The target is the cell envelope integrity protein TolA from Klebsiella aerogenes: MLLLFASLPSSKPSSRATYARQIMTAIRAKMPDSVEYPGQTCRIRLSLQRDGTVNSATVEKGDEELCNTVVAAFMQADIPAAPDDDAYQTFKNTSIDFKA

The starting binder is a nanobody (VHH): QVQLQESGGGLVQAGGSLRLSCAASGGTLSDYDTAWFRQAPGKAREFAAGIDVIRNSADYEDSVKGRFTISRDNAKNTMYLQMNSLKPEDTAVYYCAAAPADDFFSPANEFLWEYWGKGTQVTVSS

Folding the sequences together gives this model.
């Protein structure tokens, strides 16, 4: 049995997907509990440091109520450090779409 | 870990129909958000259709609304994409994808999707 198939990516989550979940968890922790924004969307331009510090989270487009809440959540979130350079390069400056 | 396998791709005349299948193993698809992405030659891979488990709803990219229908057979642990009224611009490699259920990120975010199939080619001739 050779278990050195760590380079078989098709059945293995990418570091960027794993990190996206960590970011989502951190954001959710700072969001209201109830769904008060049915049908609203928001696109955020995120700039993130390797250590997880948010440089900026600005609205690119979307519904004002959801967008204001998401921006506030980013400013309060405890985002962990990026696990590797691929995750960091993905999130150092990226657009993220939210849907309530 | 979840493994996904697409099938049903092929060559079809414009106006025709095709049904793609995505069989899953190593996990129960009904616990996951699932989606079809497609990558046309020379373009980025883009969202086409998805199932939101928490909202029990489907989302579609505007260019496929009314022509494509995403569905799931939980007994077979398989997701489907019924593609009708096919156009040459639908020519692409189609990928199925899965991610833990999520009620907040838009499915259009490609980085969201943890598990991917290898893709199946769909070619629509004029």
């Amino acid at each position: 049995m050779l278990l050195l198939f760590a380079s078989l990516p098709s059945s293995k989550p990418s570091s960027r997907a794993t990190y996206a979940r960590q970011i989502m968890t951190a954001i959710r922790a700072k969001m209201p509990d109830s769904v008060e924004y049915p049908g609203q969307t928001c696109r955020i331009r995120l700039s993130l440091q390797r250590d997880g510090t948010v440089n900026s989270a600005t609205v690119e487009k979307g519904d004002e109520e959801l967008c204001n809440t998401v921006v506030a959540a980013f400013m309060q979130a405890d985002i962990p450090a990026a696990p590797d350079d691929d995750a960091y390069q993905t999130f150092k400056n990226t657009s993220i779409d939210f849907k309530a | 870990q979840v493994q996904l396998q697409e099938s049903g791709g092929g060559l079809v005349q414009a106006g025709g129909s095709l049904r793609l299948s995505c069989a899953a193993s190593g996990g129960t698809l009904s616990d996951y958000d699932t989606a079809w992405f497609r990558q046309a030659p020379g373009k980025a891979r883009e969202f086409a259709a998805g199932i939101d488990v928490i909202r029990n709803s489907a989302d579609y990219e505007d260019s496929v609304k009314g022509r494509f229908t995403i569905s799931r057979d939980n007994a077979k642990n398989t997701m489907y994409l019924q593609m009708n009224s096919l156009k040459p611009e639908d020519t692409a490699v189609y990928y199925c994808a899965a991610a833990p259920a999520d009620d907040f990120f838009s499915p259009a975010n490609e980085f969201l999707w943890e598990y991917w199939g290898k893709g199946t080619q769909v070619t629509v001739s004029s």

Residues are numbered sequentially along each chain, without an antibody numbering scheme. All structures and outcomes here are computed predictions, untested by experiment.

The site on TolA combined a helical face (A17, A20, R21, M24, R28), a second helical segment (T90, F91) and a strand running from S95 to A100. The binder met it mainly through CDR3, whose F104, F105 and F111 covered nonpolar side chains while its D102, D103 and E114 paired with target arginines. Binder residues F104, S106 and N109 hydrogen-bonded to the backbone of the target strand, and D59 in CDR2 formed a salt bridge with target K99.

## Round 1: N109Y

In CDR3, N109 lay against target D97 and hydrogen-bonded to its backbone. Changing it to tyrosine was predicted to impair binding, so the starting sequence remained the working design. The variant could not be placed reliably on TolA, though a bulky ring may fit poorly where a small amide met the strand.

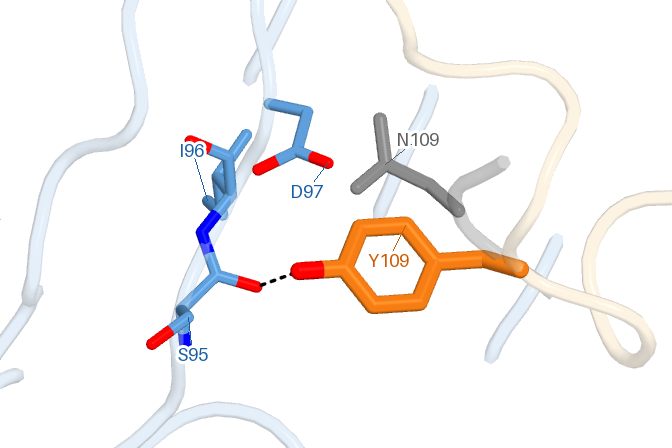
N109Y near target S95, I96 and D97, with the old side chain in gray, the new one in orange and target residues in blue. The close-ups each come from a single predicted structure, whose polar contacts are dashed; the text counts only contacts that most of the models share.

## Round 2: A99Q+L112N+E114W

Of these CDR3 residues, A99 had no steady contact, L112 grazed target A17, and E114 touched target P13 and formed a salt bridge with R21. Predicted affinity was about the same, and the changes were dropped.

W114 lay against target P13, A17 and R21 and hydrogen-bonded to the A17 backbone, while N112 brushed target A20 and M24. Elsewhere, binder F104 lost its backbone bond to target K99. New contacts may have offset the lost polar ones.

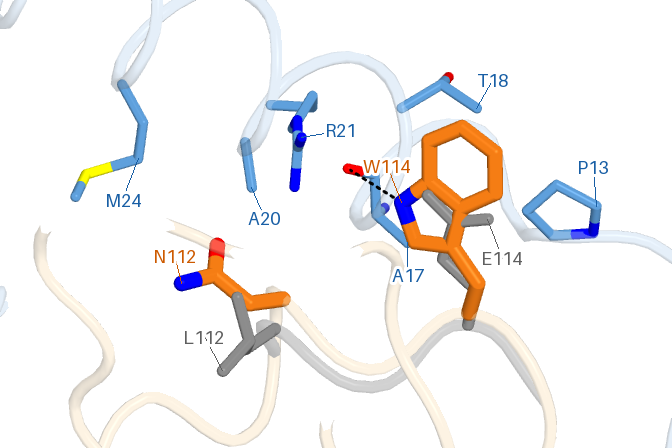
E114W and L112N beside target P13, A17, A20, R21 and M24.

## Round 3: F105L

The ring of CDR3 residue F105 rested on target M24, I96 and F98. Leucine was computed to be neutral and was not adopted. It still reached M24 and F98 but not I96, suggesting that a smaller nonpolar side chain could do much the same job.

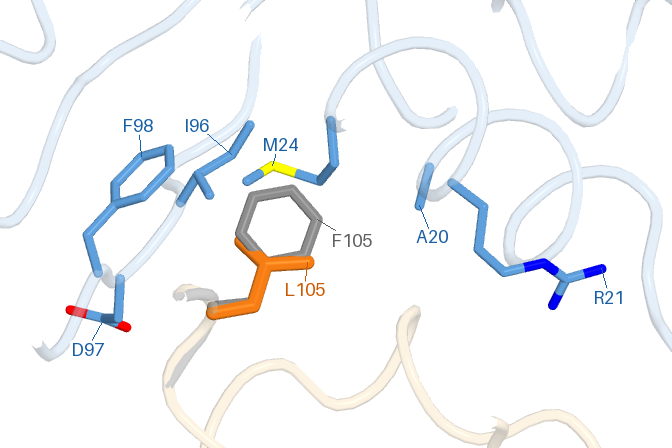
F105L among target M24, I96 and F98.

## Round 4: I54L+F105L

The same change at 105 was paired with one at I54, a CDR2 residue with no lasting target contact. Predicted binding hardly moved, and the working design stayed as it was. L105 again touched target M24 and F98, while L54 remained off the interface, probably explaining why it added nothing.

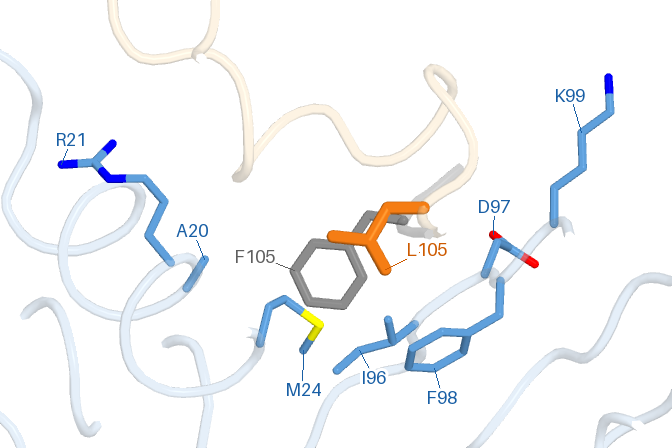
F105L with target M24, I96, F98 and K99.

## Round 5: A99M+F105W+F111S

Within CDR3, A99 made no steady contact, F105 covered target M24, I96 and F98, and F111 covered target A20, F91 and I96. The variant was a poorer predicted binder and was discarded. No dependable model of its complex emerged. Crowding by tryptophan or the loss of a nonpolar ring to serine are plausible causes, but the changes were not separated.

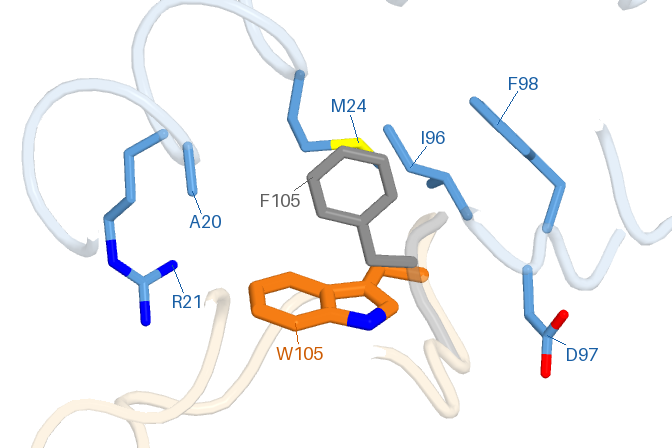
F105W near target A20, M24, I96 and F98.

## Round 6: F104L

F104 in CDR3 sat among target M24, M31, L66, V70 and F98, with its backbone bonded to that of target K99. Leucine was predicted to improve binding, and F104L entered the working design.

L104 kept the backbone bond and the contacts with M24, M31 and F98, but no longer reached L66 or V70. Losing contacts does not itself explain a gain. Perhaps leucine settled into this nonpolar patch more easily than the rigid ring.

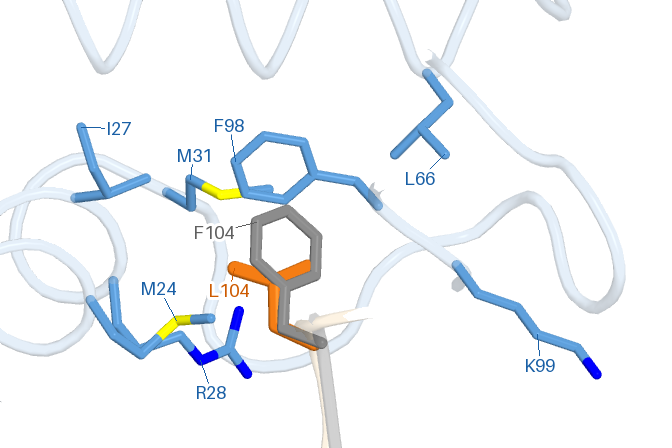
F104L among target M24, M31, L66, F98 and K99.

## Round 7: F105L+E110D+W113Y

In the working design's CDR3, F105 touched target A20, M24, I96 and F98, E110 had no steady partner, and W113 skimmed target A17. Predicted affinity was much higher with the three changes, and all were carried forward.

L105 contacted target M24 and F98, D110 just reached target R16, and Y113 made no stable contact. Binder D52 gained a salt bridge with target K99, although binder R45 and R55 came near the like charges of target R16 and K99, and binder D102 left target M24. The interface may have settled more favorably as a whole. No single change can take the credit, and F105L had been neutral in the starting sequence.

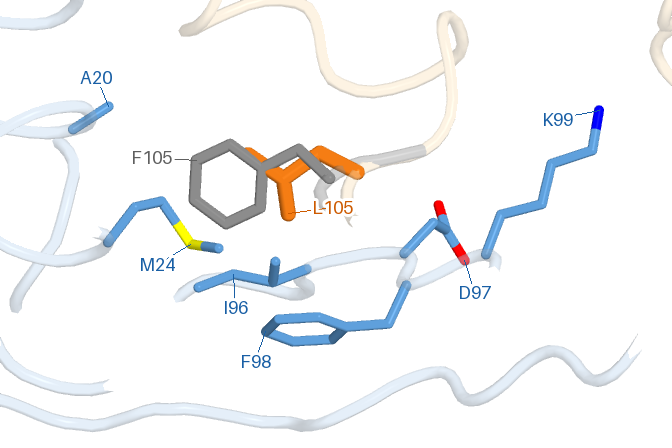
F105L beside target A20, M24, I96 and F98.

## Round 8: Y115L

Y115, at the end of CDR3, made only glancing contact with target S11. Leucine left predicted affinity essentially unchanged and was not kept. L115 had no steady partner, and binder E114 picked up a contact with target A17. The tyrosine had probably contributed little.

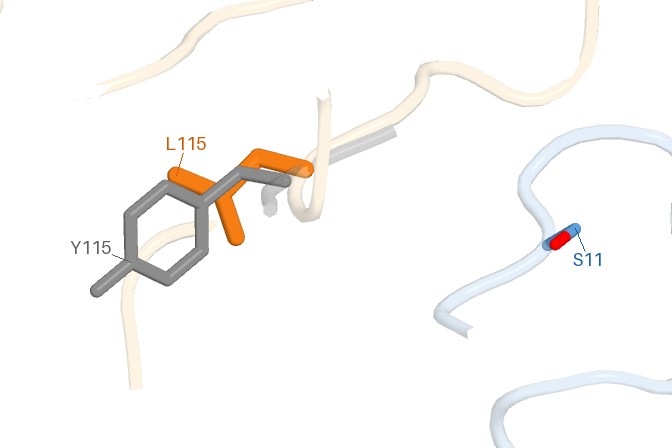
Y115L near target S11.

## Round 9: P100I+A108S

CDR3 residue P100 had no steady contact, and A108 lightly touched target D97. This pair of changes was computed to be favorable and joined the working design.

The S108 hydroxyl hydrogen-bonded to D97, and I100 grazed target R21. Binder D102 regained target M24, while binder S57 lost a hydrogen bond to target K99 and L104 lost touch with target F98. A small donor beside an aspartate is a plausible source of the gain, but replacing proline may also have relaxed the loop.

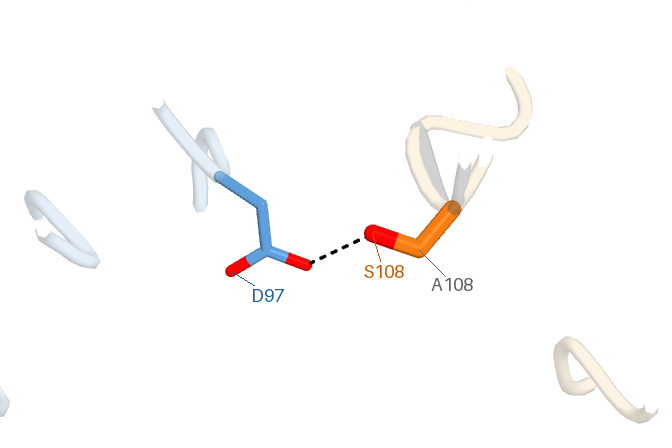
A108S next to target D97.

## Round 10: L104V

L104 in CDR3 lay against target M24, R28 and M31 and shared a backbone bond with target K99. Valine made a far poorer predicted binder, so leucine stayed.

The binder shifted on TolA. V104 kept the backbone bond and touched target R28 and F98, but lost both methionines. Valine is shorter and branches next to the backbone, so it probably lacked the reach that leucine and phenylalanine shared.

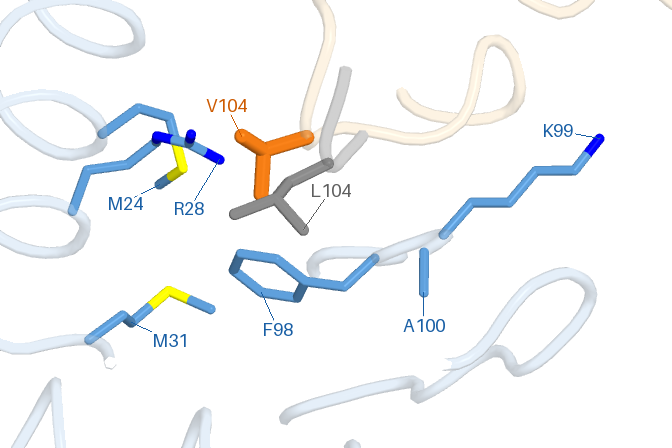
L104V among target M24, R28, M31, F98 and K99.

## Round 11: L105Y+S108T+L112F

Along CDR3, L105 contacted target M24 and F98, S108 bonded to target D97, and L112 brushed target A17. Together the changes were predicted to impair binding severely, and none was retained.

Y105 kept M24 but lost F98, T108 preserved the hydrogen bond, and F112 only skimmed target A17 and R21. Tyrosine's hydroxyl may be unwelcome in a patch that accepted phenylalanine and leucine, though the other changes could share the blame.

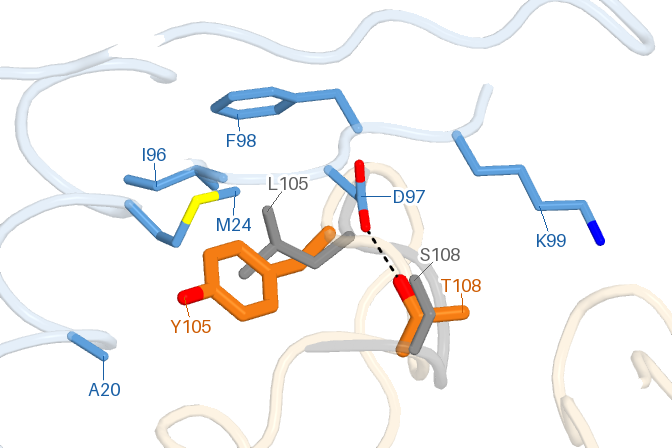
L105Y and S108T with target M24, D97 and F98.

## Round 12: D110W

D110 in CDR3 had no steady target contact at this stage. With tryptophan there, predicted binding was about the same, and the working design kept aspartate. W110 did lie against target R16 and T90, but this added contact, probably at the rim of the site, brought no evident benefit.

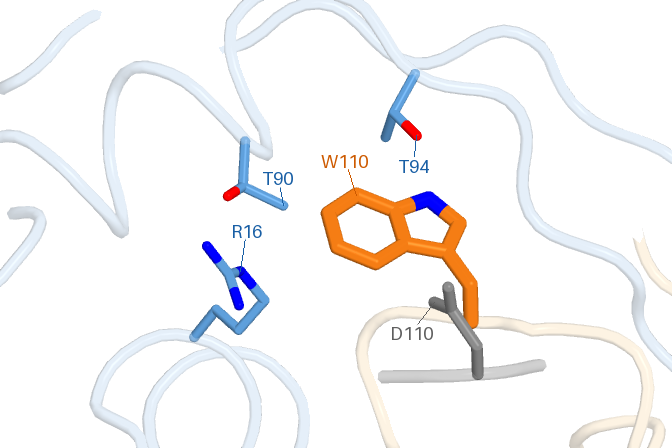
D110W near target R16, T90 and T94.

## Round 13: D110G+F111L

Beside the unengaged D110, CDR3 residue F111 covered target A20, F91 and I96 and made a backbone bond with target A17. The double change was computed to be strongly unfavorable and was rejected.

The binder moved, and L111 touched only target T90, while G110 made no steady contact. Since position 110 had accepted very different side chains, loss of the ring is the likelier cause, although glycine could also have loosened the loop.

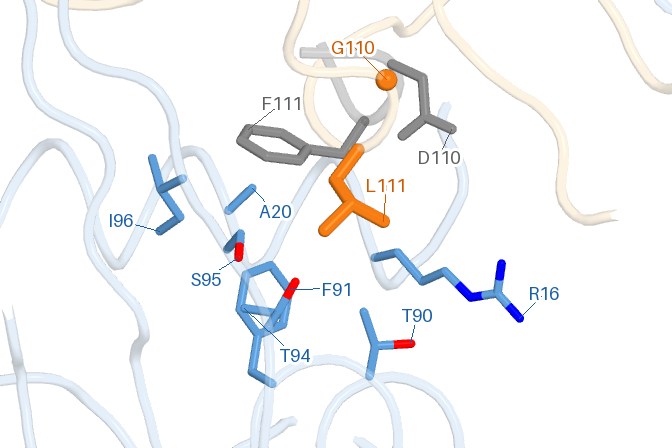
F111L and D110G beside target A20, T90, F91 and I96.

## Round 14: D52I+R55Y

In CDR2, D52 formed a salt bridge with target K99, while R55 lay along that lysine and hydrogen-bonded to the backbone of target K99 and A100. Predicted affinity was much lower after the changes, so both original residues stayed.

Neither I52 nor Y55 held a steady contact with TolA. Removing this polar grip on the end of the strand probably outweighed any relief of repulsion between arginine and lysine.

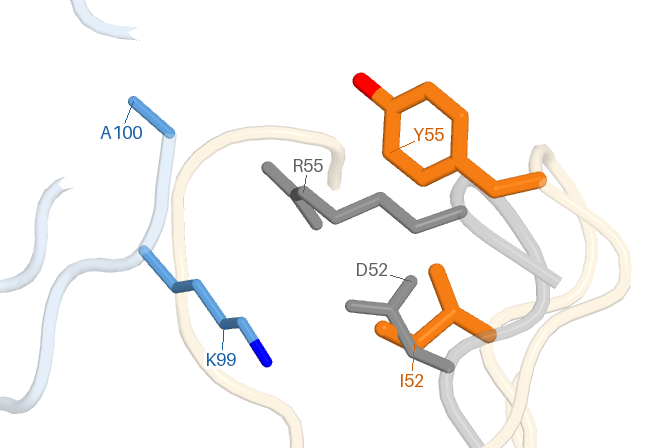
R55Y and D52I near target K99 and A100.

## Round 15: L105V+S108G+E114F

These CDR3 changes replaced L105, which touched target M24 and F98; S108, which bonded to target D97; and E114, which met target A17 and paired with R21. The result was a much poorer predicted binder and was set aside.

V105 kept its partners, G108 lost the hydrogen bond, and F114 lay on target A17, T18 and R21 without a salt bridge. Binder D52 also parted from target K99, and binder D102 and L104 from target M24. Because E114 had been replaced without net cost in round 2, the accumulated losses are a likelier explanation than its salt bridge alone.

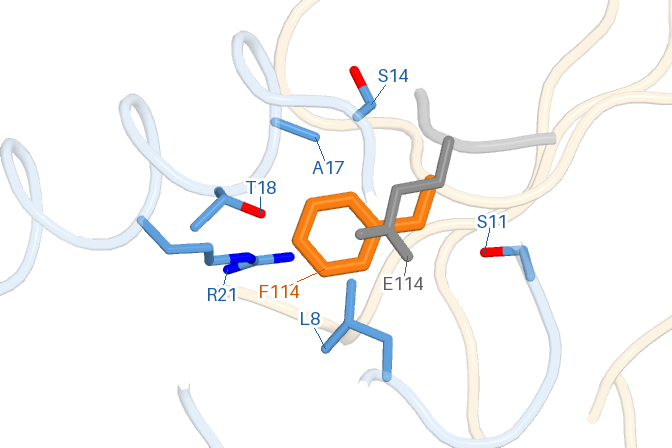
E114F beside target A17, T18 and R21.

## Round 16: L105I+S108A+N109E

In CDR3, L105 rested on target M24 and F98, while S108 and N109 both hydrogen-bonded to target D97. Changing all three was computed to be highly unfavorable, leaving the working design intact.

I105 lost F98, A108 made no steady contact, and the bridge from binder D52 to target K99 disappeared. E109 touched target I96 and still bonded to the D97 backbone, but brought a negative charge close to that aspartate. Repulsion may have compounded the lost contacts.

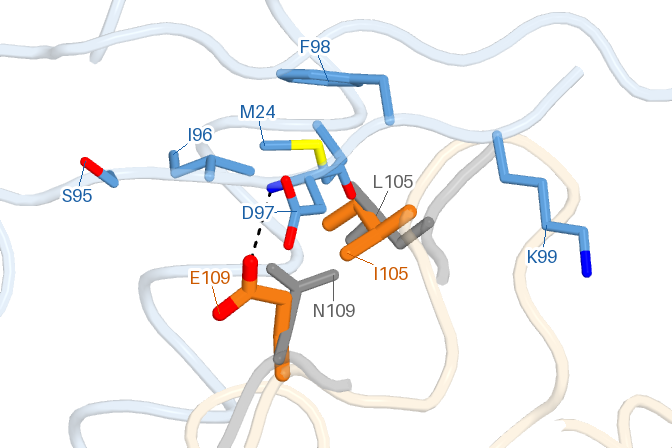
L105I and N109E with target M24, I96, D97 and F98.

## Round 17: N109K

Here N109, which lay against target D97 and bonded to its backbone, was changed alone. Lysine was predicted to impair binding greatly and was not kept.

K109 hydrogen-bonded to target S95 instead, while binder D52 lost target K99 and binder F111 lost target A20. An opposite charge near D97 thus produced no salt bridge. Together with the tyrosine and glutamate variants, this suggests that the position depended on asparagine's short, neutral amide.

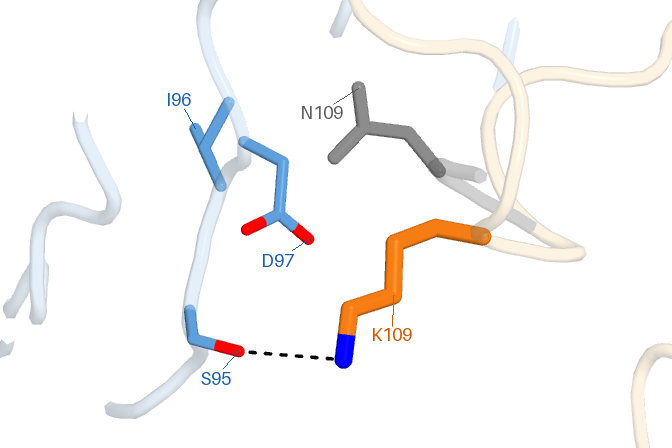
N109K near target S95, I96 and D97.

## The resulting design

The best design was the one reached in round 9, carrying P100I+F104L+F105L+A108S+E110D+W113Y. Its predicted affinity was far higher than that of the start, and its interface was modelled with confidence.

Its sequence is: QVQLQESGGGLVQAGGSLRLSCAASGGTLSDYDTAWFRQAPGKAREFAAGIDVIRNSADYEDSVKGRFTISRDNAKNTMYLQMNSLKPEDTAVYYCAAAIADDLLSPSNDFLYEYWGKGTQVTVSS

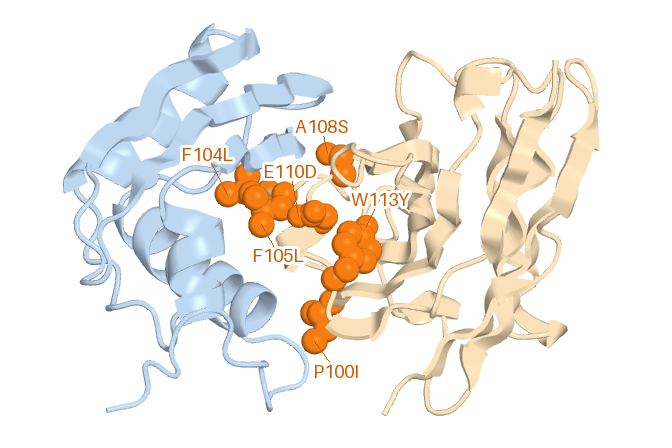
The whole final complex, with TolA in pale blue, the binder in pale orange and the side chains that differ from the start as orange spheres.

The predictions favor a binder that covers TolA's nonpolar patch with side chains of well-matched size: leucine at 104 against target M24 and M31, leucine at 105 against target M24 and F98 (where phenylalanine also served), and phenylalanine at 111 against target A20, F91 and I96. Along the target strand, they favor backbone bonds from binder positions 104 and 106, with the small polar S108 and N109 beside target D97. Around this core, they favor keeping binder D52, R55 and D59 at target K99, binder D102 and D103 at target R28, and, less strictly, binder E114 at target R21.

The predictions argue most directly against shortening binder residue 104 to valine or placing tyrosine or lysine at 109. Combined changes also caution against removing the ring at 111, putting tyrosine or tryptophan at 105, adding a negative charge beside target D97, or stripping CDR2 of its polar contacts. Single changes at binder positions 110 and 115 made little predicted difference, even when they added contact.